# Minibinder variants against a Butyrivibrio FeS cluster biogenesis domain-containing protein

The target was an FeS cluster biogenesis domain-containing protein from Butyrivibrio, possibly a single domain of the full protein.

Target sequence: MHKLKELENNLLNYMFEADFMDKNILVKQAEESVITTLYEEGVITIKFSNLQGDIYPHSVRVPIEMRAFQEESAPIVFMLHVINGYLDELEIFSADGSTINVDNISLDKLEYVIDPEVSCDN

Starting minibinder, 84 residues: MSVEEIKDAIDEIKQILKEDPNISEPALRYINAADKALKHLERKPNPHAPDRLIAILDVLMKLVPEDAKQKLEAIQQRVKEKLQ

In silico complex, binder last:
């Protein structure tokens, strides 16, 4: 387990650009967390072990998903999972199951999917 | 949602894709991703496998003819309801 590295912080920063309710609570949880990164069968999982902090006050499991469209391959999907009010995982996978090289992911064309229960309509 | 229910959903998706003559090759590759998510759950329990399946279905629905999309949406809705 270790603190967030520059790569993981960069990916989280892109996801937190989305405008969803109370995201600052999750930002703080991420900053104070310890992570373990697993690579299994083309899925990259960043598992959070959170210290005590403010509970995310919504019961949504995936408040924010990000899709990064690649020029000649399937989109790369980033899903931020929350369990019992705390960050649990950031999952990263190709939508067609292809192997991912995280150093070659294009973040030039993004789509955010925000759970309607935490969407900001302002 | 049980592993058995996820497996049944994946099998149903495969059947829909196999029977629709207008399905593209990229769509068939996305079902392989769903199968990998199931295999990961079977080896190491992961409560997020249904969420992966939902996301894969959402991407897949952008690639399929309208008649297949309607059938896949029904499966996606069923998976979402079992997560609650």
């Amino acid at each position: 387990m270790h603190k967030l590295k520059e790569l993981e912080n960069n990916l989280l920063n892109y996801m937190f650009e989305a405008d969803f309710m109370d995201k600052n609570i999750l930002v703080k949880q991420a900053e104070e967390s310890v992570i373990t990164t697993l690579y299994e069968e083309g899925v990259i999982t960043i598992k959070f072990s959170n210290l005590q902090g403010d509970i995310y006050p919504h019961s949504v499991r995936v408040p924010i998903e990000m899709r990064a469209f690649q020029e000649e391959s399937a989109p790369i999907v980033f899903m931020l999972h929350v369990i019992n009010g705390y960050l649990d995982e950031l999952e990263i996978f190709s939508a067609d199951g292809s192997t991912i090289n995280v150093d070659n992911i294009s973040l030039d064309k993004l789509e955010y999917v925000i759970d309607p229960e935490v969407s900001c309509d302002n | 949602m049980s592993v058995e229910e996820i497996k049944d959903a994946i099998d149903e998706i495969k059947q829909i894709l196999k029977e629709d003559p207008n399905i593209s090759e990229p769509a068939l590759r996305y079902i392989n991703a769903a199968d990998k998510a199931l295999k990961h759950l079977e080896r190491k329990p992961n409560p997020h496998a249904p969420d992966r399946l939902i996301a894969i279905l959402d991407v897949l629905m952008k690639l399929v003819p309208e008649d297949a999309k309607q059938k896949l949406e029904a499966i996606q809705q069923r998976v979402k309801e079992k997560l609650q």

The site spanned several target strands and their adjoining loops. Hydrophobic Met79 and Phe93 lay among charged residues such as Arg61, Arg67 and Glu91, and a loop carried Ala95, Asp96 and Gly97. Binder helix 3 covered the strands, while helix 2 ran past that loop.

All structures, and all gains, losses and neutral effects, were computed rather than measured. Each mutant was made from the best design so far and compared with it.

## 1. Tyr30 to Arg

Replacing binder Tyr30 with Arg left predicted affinity about the same. From helix 2, both side chains rested against target Ala74, Ala95 and Asp96, suggesting that the long arginine could cover the same surface as the ring. The starting design was retained.

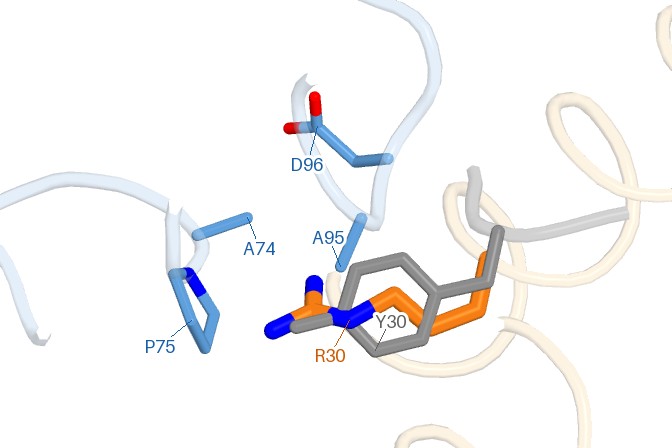
Tyr30 to Arg, with the old side chain in gray, the new one in orange and target Ala74, Pro75, Ala95 and Asp96 in blue. Throughout, dashed lines are the polar contacts of just the one model drawn; the text follows the consensus of the predictions, so the two can differ.

## 2. Tyr30 to Phe, Arg52 to Ala

Changing Tyr30 to Phe and Arg52 to Ala gave a poorer predicted binder, which could not be placed reliably on the target. Arg52, in helix 3, had formed a salt bridge with target Glu91 and lain against target Val43 and Phe93. Alanine lacks that charge and reach, but its effect could not be separated from the loss of the tyrosine hydroxyl.

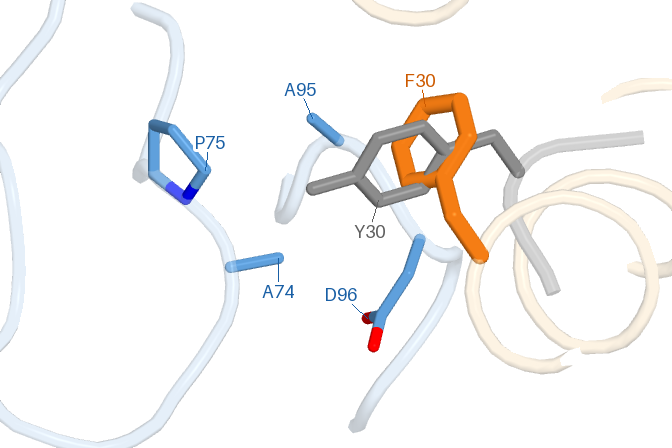
Tyr30 to Phe, overlaid on the earlier pose, with target Ala74, Pro75, Ala95 and Asp96.

## 3. Lys18 to Tyr, Pro26 to Glu

Lys18 to Tyr and Pro26 to Glu were together predicted to stabilize the complex. Neither position, in helices 1 and 2 respectively, had a steady target contact before or after. Elsewhere, binder Asn32 gained a hydrogen bond to the target Asp96 backbone and binder Lys36 settled against target Gly97, while binder Ile56 left target Phe93. The benefit may have come from a small adjustment of helix 2. Both replacements were carried forward.

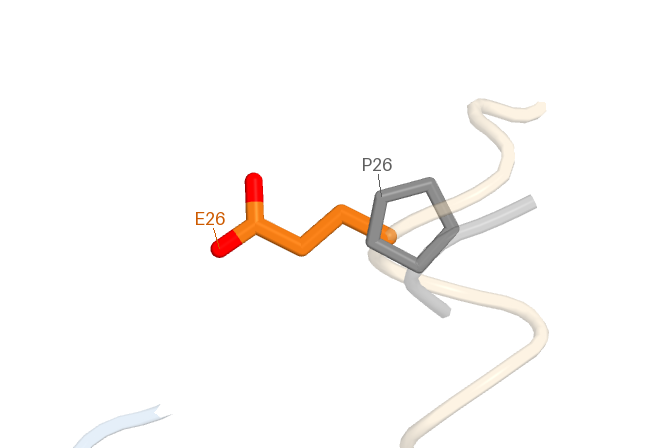
Pro26 to Glu, with no target residue near enough to be drawn.

## 4. Asp51 to Glu

Asp51 to Glu was predicted to be highly damaging. The aspartate, in helix 3, had formed a salt bridge with target Arg61 and fitted against target Val62 and His81, whereas the mutant had no dependable binding position. Since the charge was unchanged, the extra methylene probably made the side chain too long for this spot.

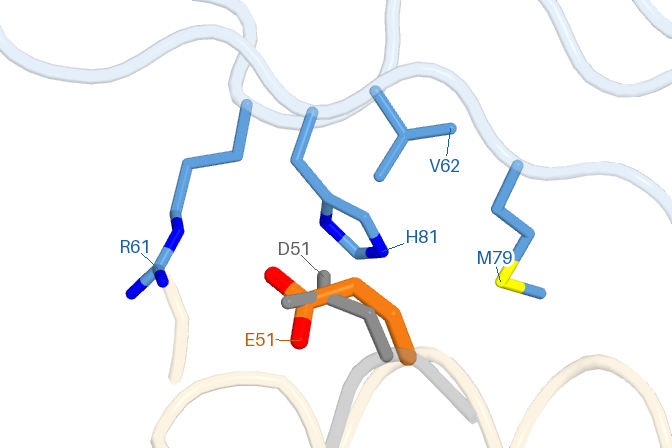
Asp51 to Glu, with target Arg61, Val62, Met79 and His81.

## 5. Arg29 to Tyr

With Arg29 changed to Tyr, predicted binding was much weaker. In the best design so far, this helix 2 arginine only grazed target Asp96, yet the mutant's placement became uncertain. So slight a contact did not explain the loss, although a positive charge near the acidic loop may have mattered.

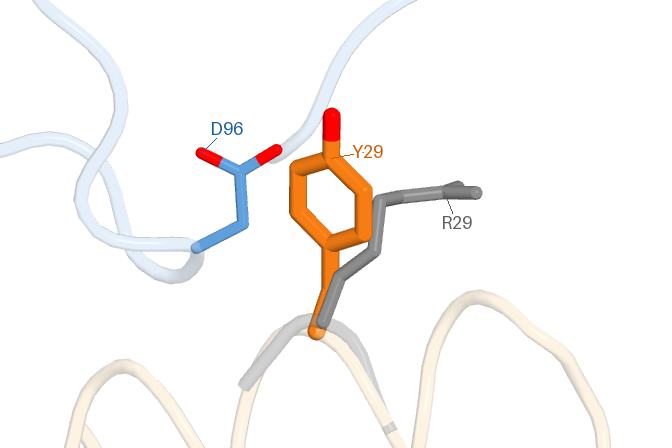
Arg29 to Tyr, overlaid on the earlier pose, with target Asp96.

## 6. Ala33 to Gly

Ala33 to Gly produced a much better predicted binder. The alanine, in helix 2, had pressed against target Asp96; glycine instead made a backbone-to-backbone hydrogen bond with it. Binder Arg43 and Lys44 also gained salt bridges to target Glu41 and Glu40, respectively, and binder Ile56 returned to target Phe93. Glycine usually costs helix stability, but removing the methyl group apparently let the two backbones approach more closely. This mutant became the best design so far.

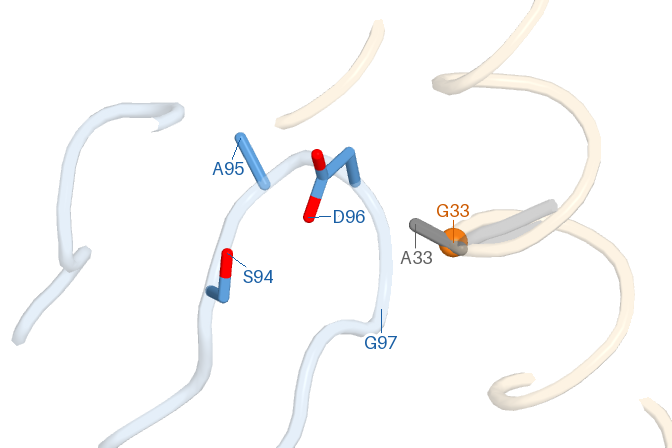
Ala33 to Gly, with target Ser94, Ala95, Asp96 and Gly97.

## 7. Lys44 to Glu, Arg52 to Ser

Predicted affinity was far lower after Lys44 was changed to Glu and Arg52 to Ser. At loop position 44, a salt bridge with target Glu40 gave way to two neighboring negative charges. Ser52 still touched target Phe93 but offered target Glu91 only a hydrogen bond in place of a salt bridge. Binder His48 also lost its hydrogen bonds to target His81 and Asp88. Either replacement could have contributed, as both removed a positive charge facing an acid.

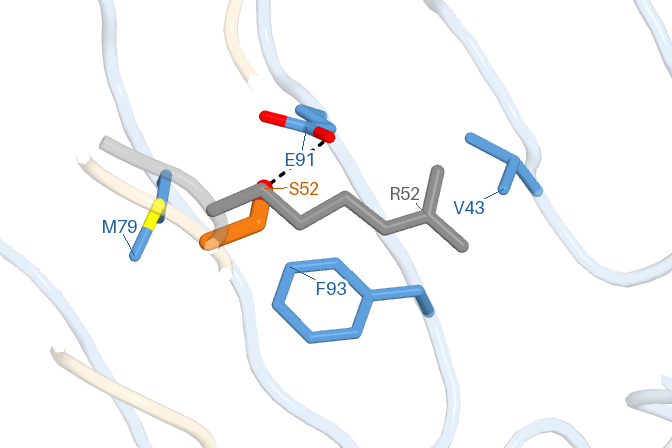
Arg52 to Ser, with target Val43, Met79, Glu91 and Phe93.

## 8. Lys36 to Phe, Lys44 to Gln, Asp58 to Pro

The combination of Lys36 to Phe, Lys44 to Gln and Asp58 to Pro was predicted to destabilize the complex. In helix 2, Lys36 had hydrogen-bonded to the target Gly97 backbone, whereas Phe36 lay against target Glu41, Gly42 and Val43. Gln44 and Pro58 only brushed target Glu40 and Arg67, their predecessors' respective salt-bridge partners. New packing elsewhere apparently did not compensate, and proline may also have strained helix 3.

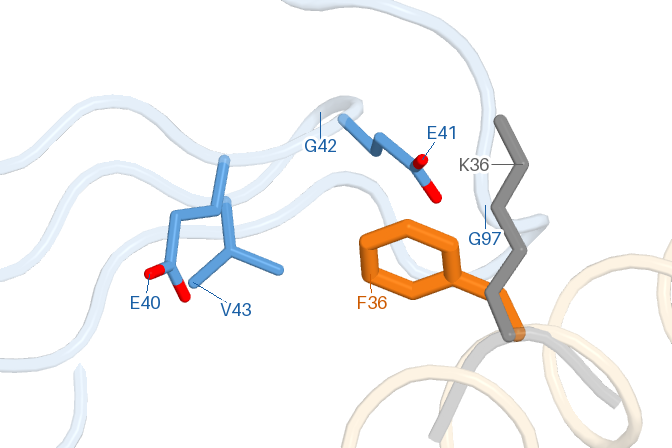
Lys36 to Phe, with target Glu40, Glu41, Gly42, Val43 and Gly97.

## 9. Leu83 to Ile

Binder Leu83 to Ile was predicted to be advantageous. Both side chains leaned from helix 4 onto target Arg61, so the contacts did not account for the gain. Isoleucine's different branching may have fitted the nonpolar stem of the arginine better. The replacement was kept.

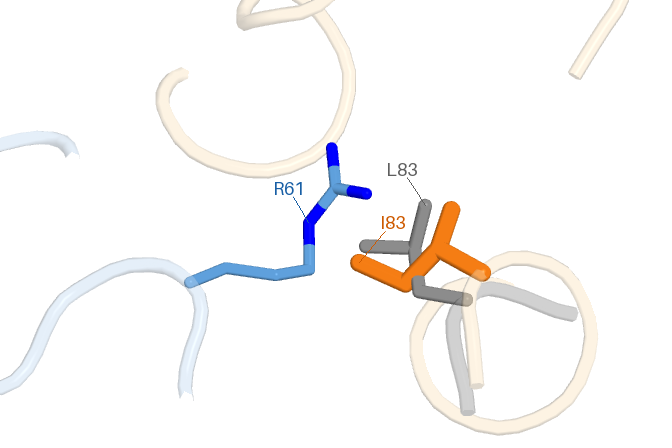
Leu83 to Ile, with target Arg61.

## 10. Ile83 to Thr

Changing binder Ile83 to Thr resulted in weaker predicted binding. Packing against target Arg61 was exchanged for a backbone hydrogen bond to it, and binder Lys44 lost its salt bridge with target Glu40. Threonine branches like isoleucine but is smaller and polar, suggesting that hydrophobic bulk mattered here as well as shape.

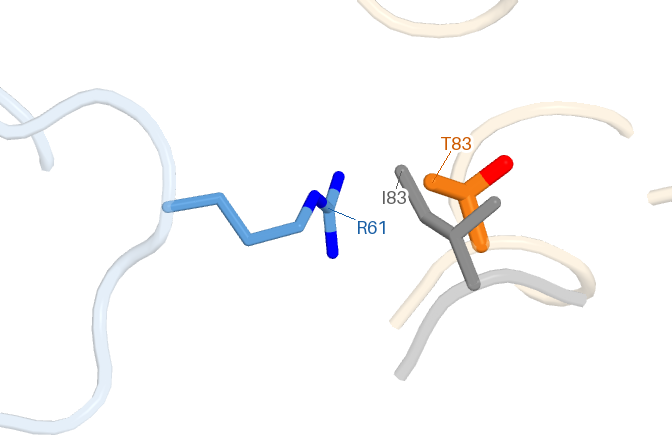
Ile83 to Thr, with target Arg61.

## 11. Gly33 to Glu

Gly33 to Glu was predicted to destabilize the complex severely. Glutamate touched target Gly97, but both position 33 and binder Asn32 lost their hydrogen bonds to the target Asp96 backbone. Binder Ile56 and Val59 also parted from target Phe93 and Pro75, respectively. As with alanine, a side chain here seemed to hold the loop away, and a negative charge near Asp96 may have added repulsion.

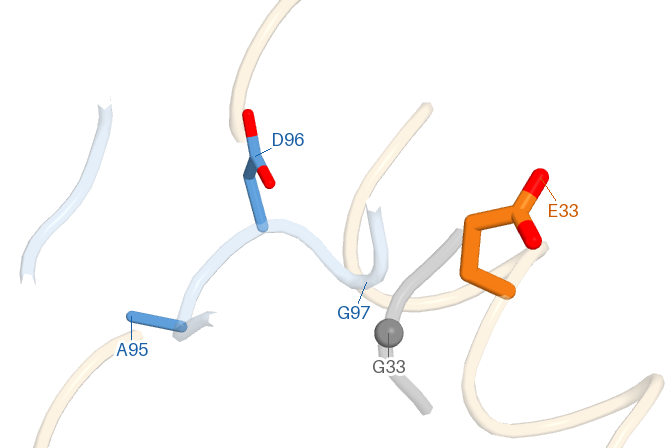
Gly33 to Glu, with target Ala95, Asp96 and Gly97.

## 12. Tyr30 to Lys

Tyr30 to Lys made a far poorer predicted binder. The tyrosine had covered target Ala74, Ala95 and Asp96, and no trustworthy arrangement emerged with lysine. Arginine had been tolerated in the starting design, so positive charge alone was an unlikely cause. The flat groups of tyrosine and arginine may suit this surface better, though the two mutants had different backgrounds.

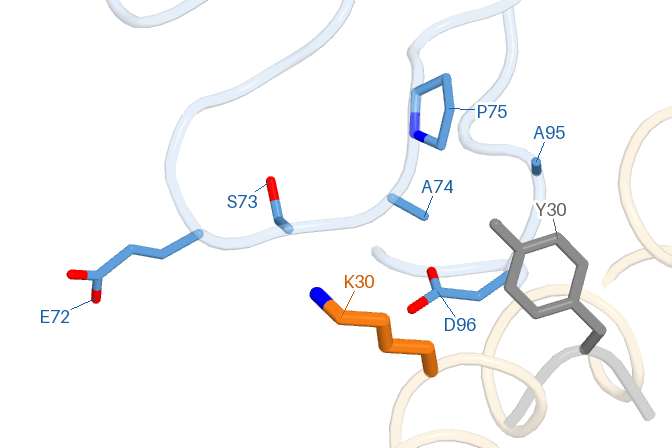
Tyr30 to Lys, overlaid on the earlier pose, with target Glu72, Ser73, Ala74, Pro75, Ala95 and Asp96.

## 13. Ala9 to Val, Ile16 to Val, Met61 to Leu

With binder Ala9 to Val, Ile16 to Val and Met61 to Leu, predicted affinity was higher. Positions 9 and 16 in helix 1 and position 61 in helix 3 made no lasting target contact in either design. At the interface, binder Tyr30 merely lost touch with target Ala74, which did not explain the gain. Better packing within the binder was one possibility. All three replacements were carried forward.

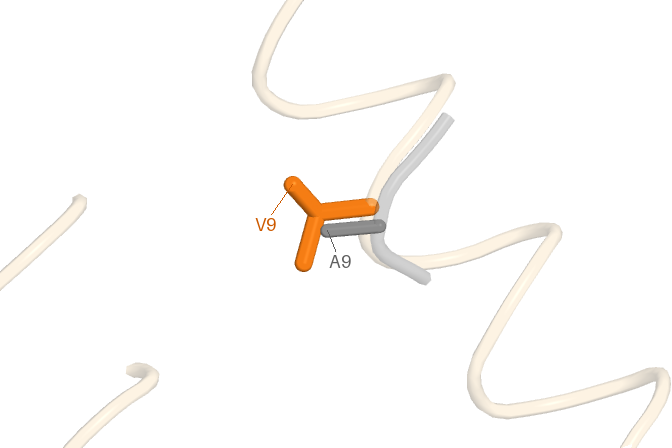
Ala9 to Val, with no target residue within drawing range.

## 14. Pro21 to Ala, Asp51 to Glu, Arg52 to Lys

Pro21 to Ala, Asp51 to Glu and Arg52 to Lys were jointly predicted to be very damaging. Loop position 21 remained without a steady target contact. Lys52 preserved the salt bridge with target Glu91, but Glu51 lost target Arg61 and His81 and lay against target Val62 and Met79. Binder His48 also separated from target Ile83 and Asp88. Given its earlier effect alone, Glu51 was a plausible contributor.

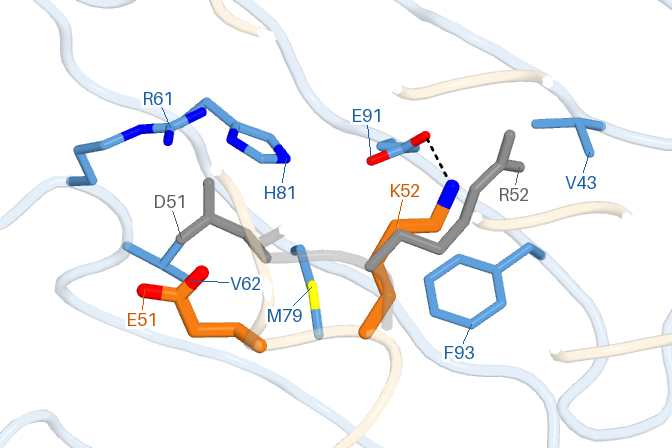
Arg52 to Lys and Asp51 to Glu, with target Val43, Arg61, Val62, Met79, His81, Glu91 and Phe93.

## 15. Tyr30 to Phe, Asn32 to Thr, Arg43 to Tyr

Three helix 2 replacements, Tyr30 to Phe, Asn32 to Thr and Arg43 to Tyr, lowered predicted affinity. Phe30 stayed against target Ala95 and Asp96. Asn32 had hydrogen-bonded to the backbone of target Asp96 and Gly97, and Arg43 had formed salt bridges with target Glu40 and Glu41; neither successor held a steady contact. These polar losses probably contributed, although no replacement was isolated.

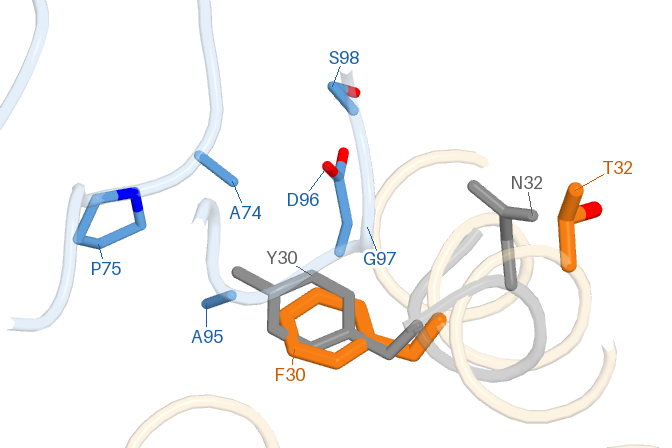
Tyr30 to Phe and Asn32 to Thr, with target Ala74, Pro75, Ala95, Asp96, Gly97 and Ser98.

## 16. Arg52 to Tyr, Lys62 to Arg, Ile83 to Arg

The mutant carrying binder Arg52 to Tyr, Lys62 to Arg and Ile83 to Arg showed much weaker predicted binding. Its position on the target was unresolved, so any explanation was tentative. Tyrosine could not reproduce the salt bridge with target Glu91, and Arg83 put a positive charge where isoleucine had met target Arg61. Arg62, in helix 3, retained the charge that had paired with target Glu111.

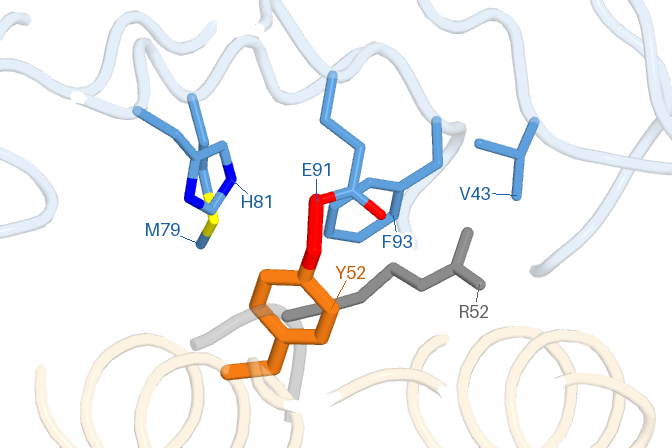
Arg52 to Tyr, with target Val43, Met79, His81, Glu91 and Phe93.

## The final design and the target's preferences

Mutant 13 was the best overall, a far better predicted binder than the starting design, with a confidently modelled interface. It carried Ala9 to Val, Ile16 to Val, Lys18 to Tyr, Pro26 to Glu, Ala33 to Gly, Met61 to Leu and Leu83 to Ile.

Final sequence: MSVEEIKDVIDEIKQVLYEDPNISEEALRYINGADKALKHLERKPNPHAPDRLIAILDVLLKLVPEDAKQKLEAIQQRVKEKIQ

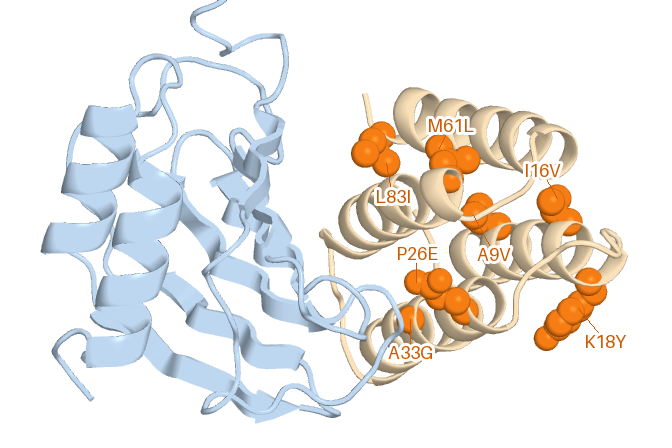
The final complex, with the target in pale blue, the binder in pale orange and side chains differing from the start as orange spheres.

At the target's Asp96 loop, the predictions favored a close backbone approach: glycine at binder position 33, supported by Arg29 and by Tyr30 or possibly Arg30. Against target Arg61, they favored a short acid at binder position 51 and hydrophobic isoleucine at 83.

They also favored keeping the binder's Asn32 and Lys36 hydrogen bonds and its complementary charges: Arg43 and Lys44 near target Glu40 and Glu41, Arg52 at target Glu91, Asp58 at target Arg67 and Lys62 at target Glu111. These positions were changed only in combination, so their individual importance remained uncertain. Binder His48, hydrogen-bonded to target His81 and Asp88, and the hydrophobic Ala55, Ile56 and Val59 completed the interface but were never varied.

The predictions argued most clearly against a side chain at binder position 33, a longer acid at 51, tyrosine at 29, lysine at 30 and a small polar residue at 83.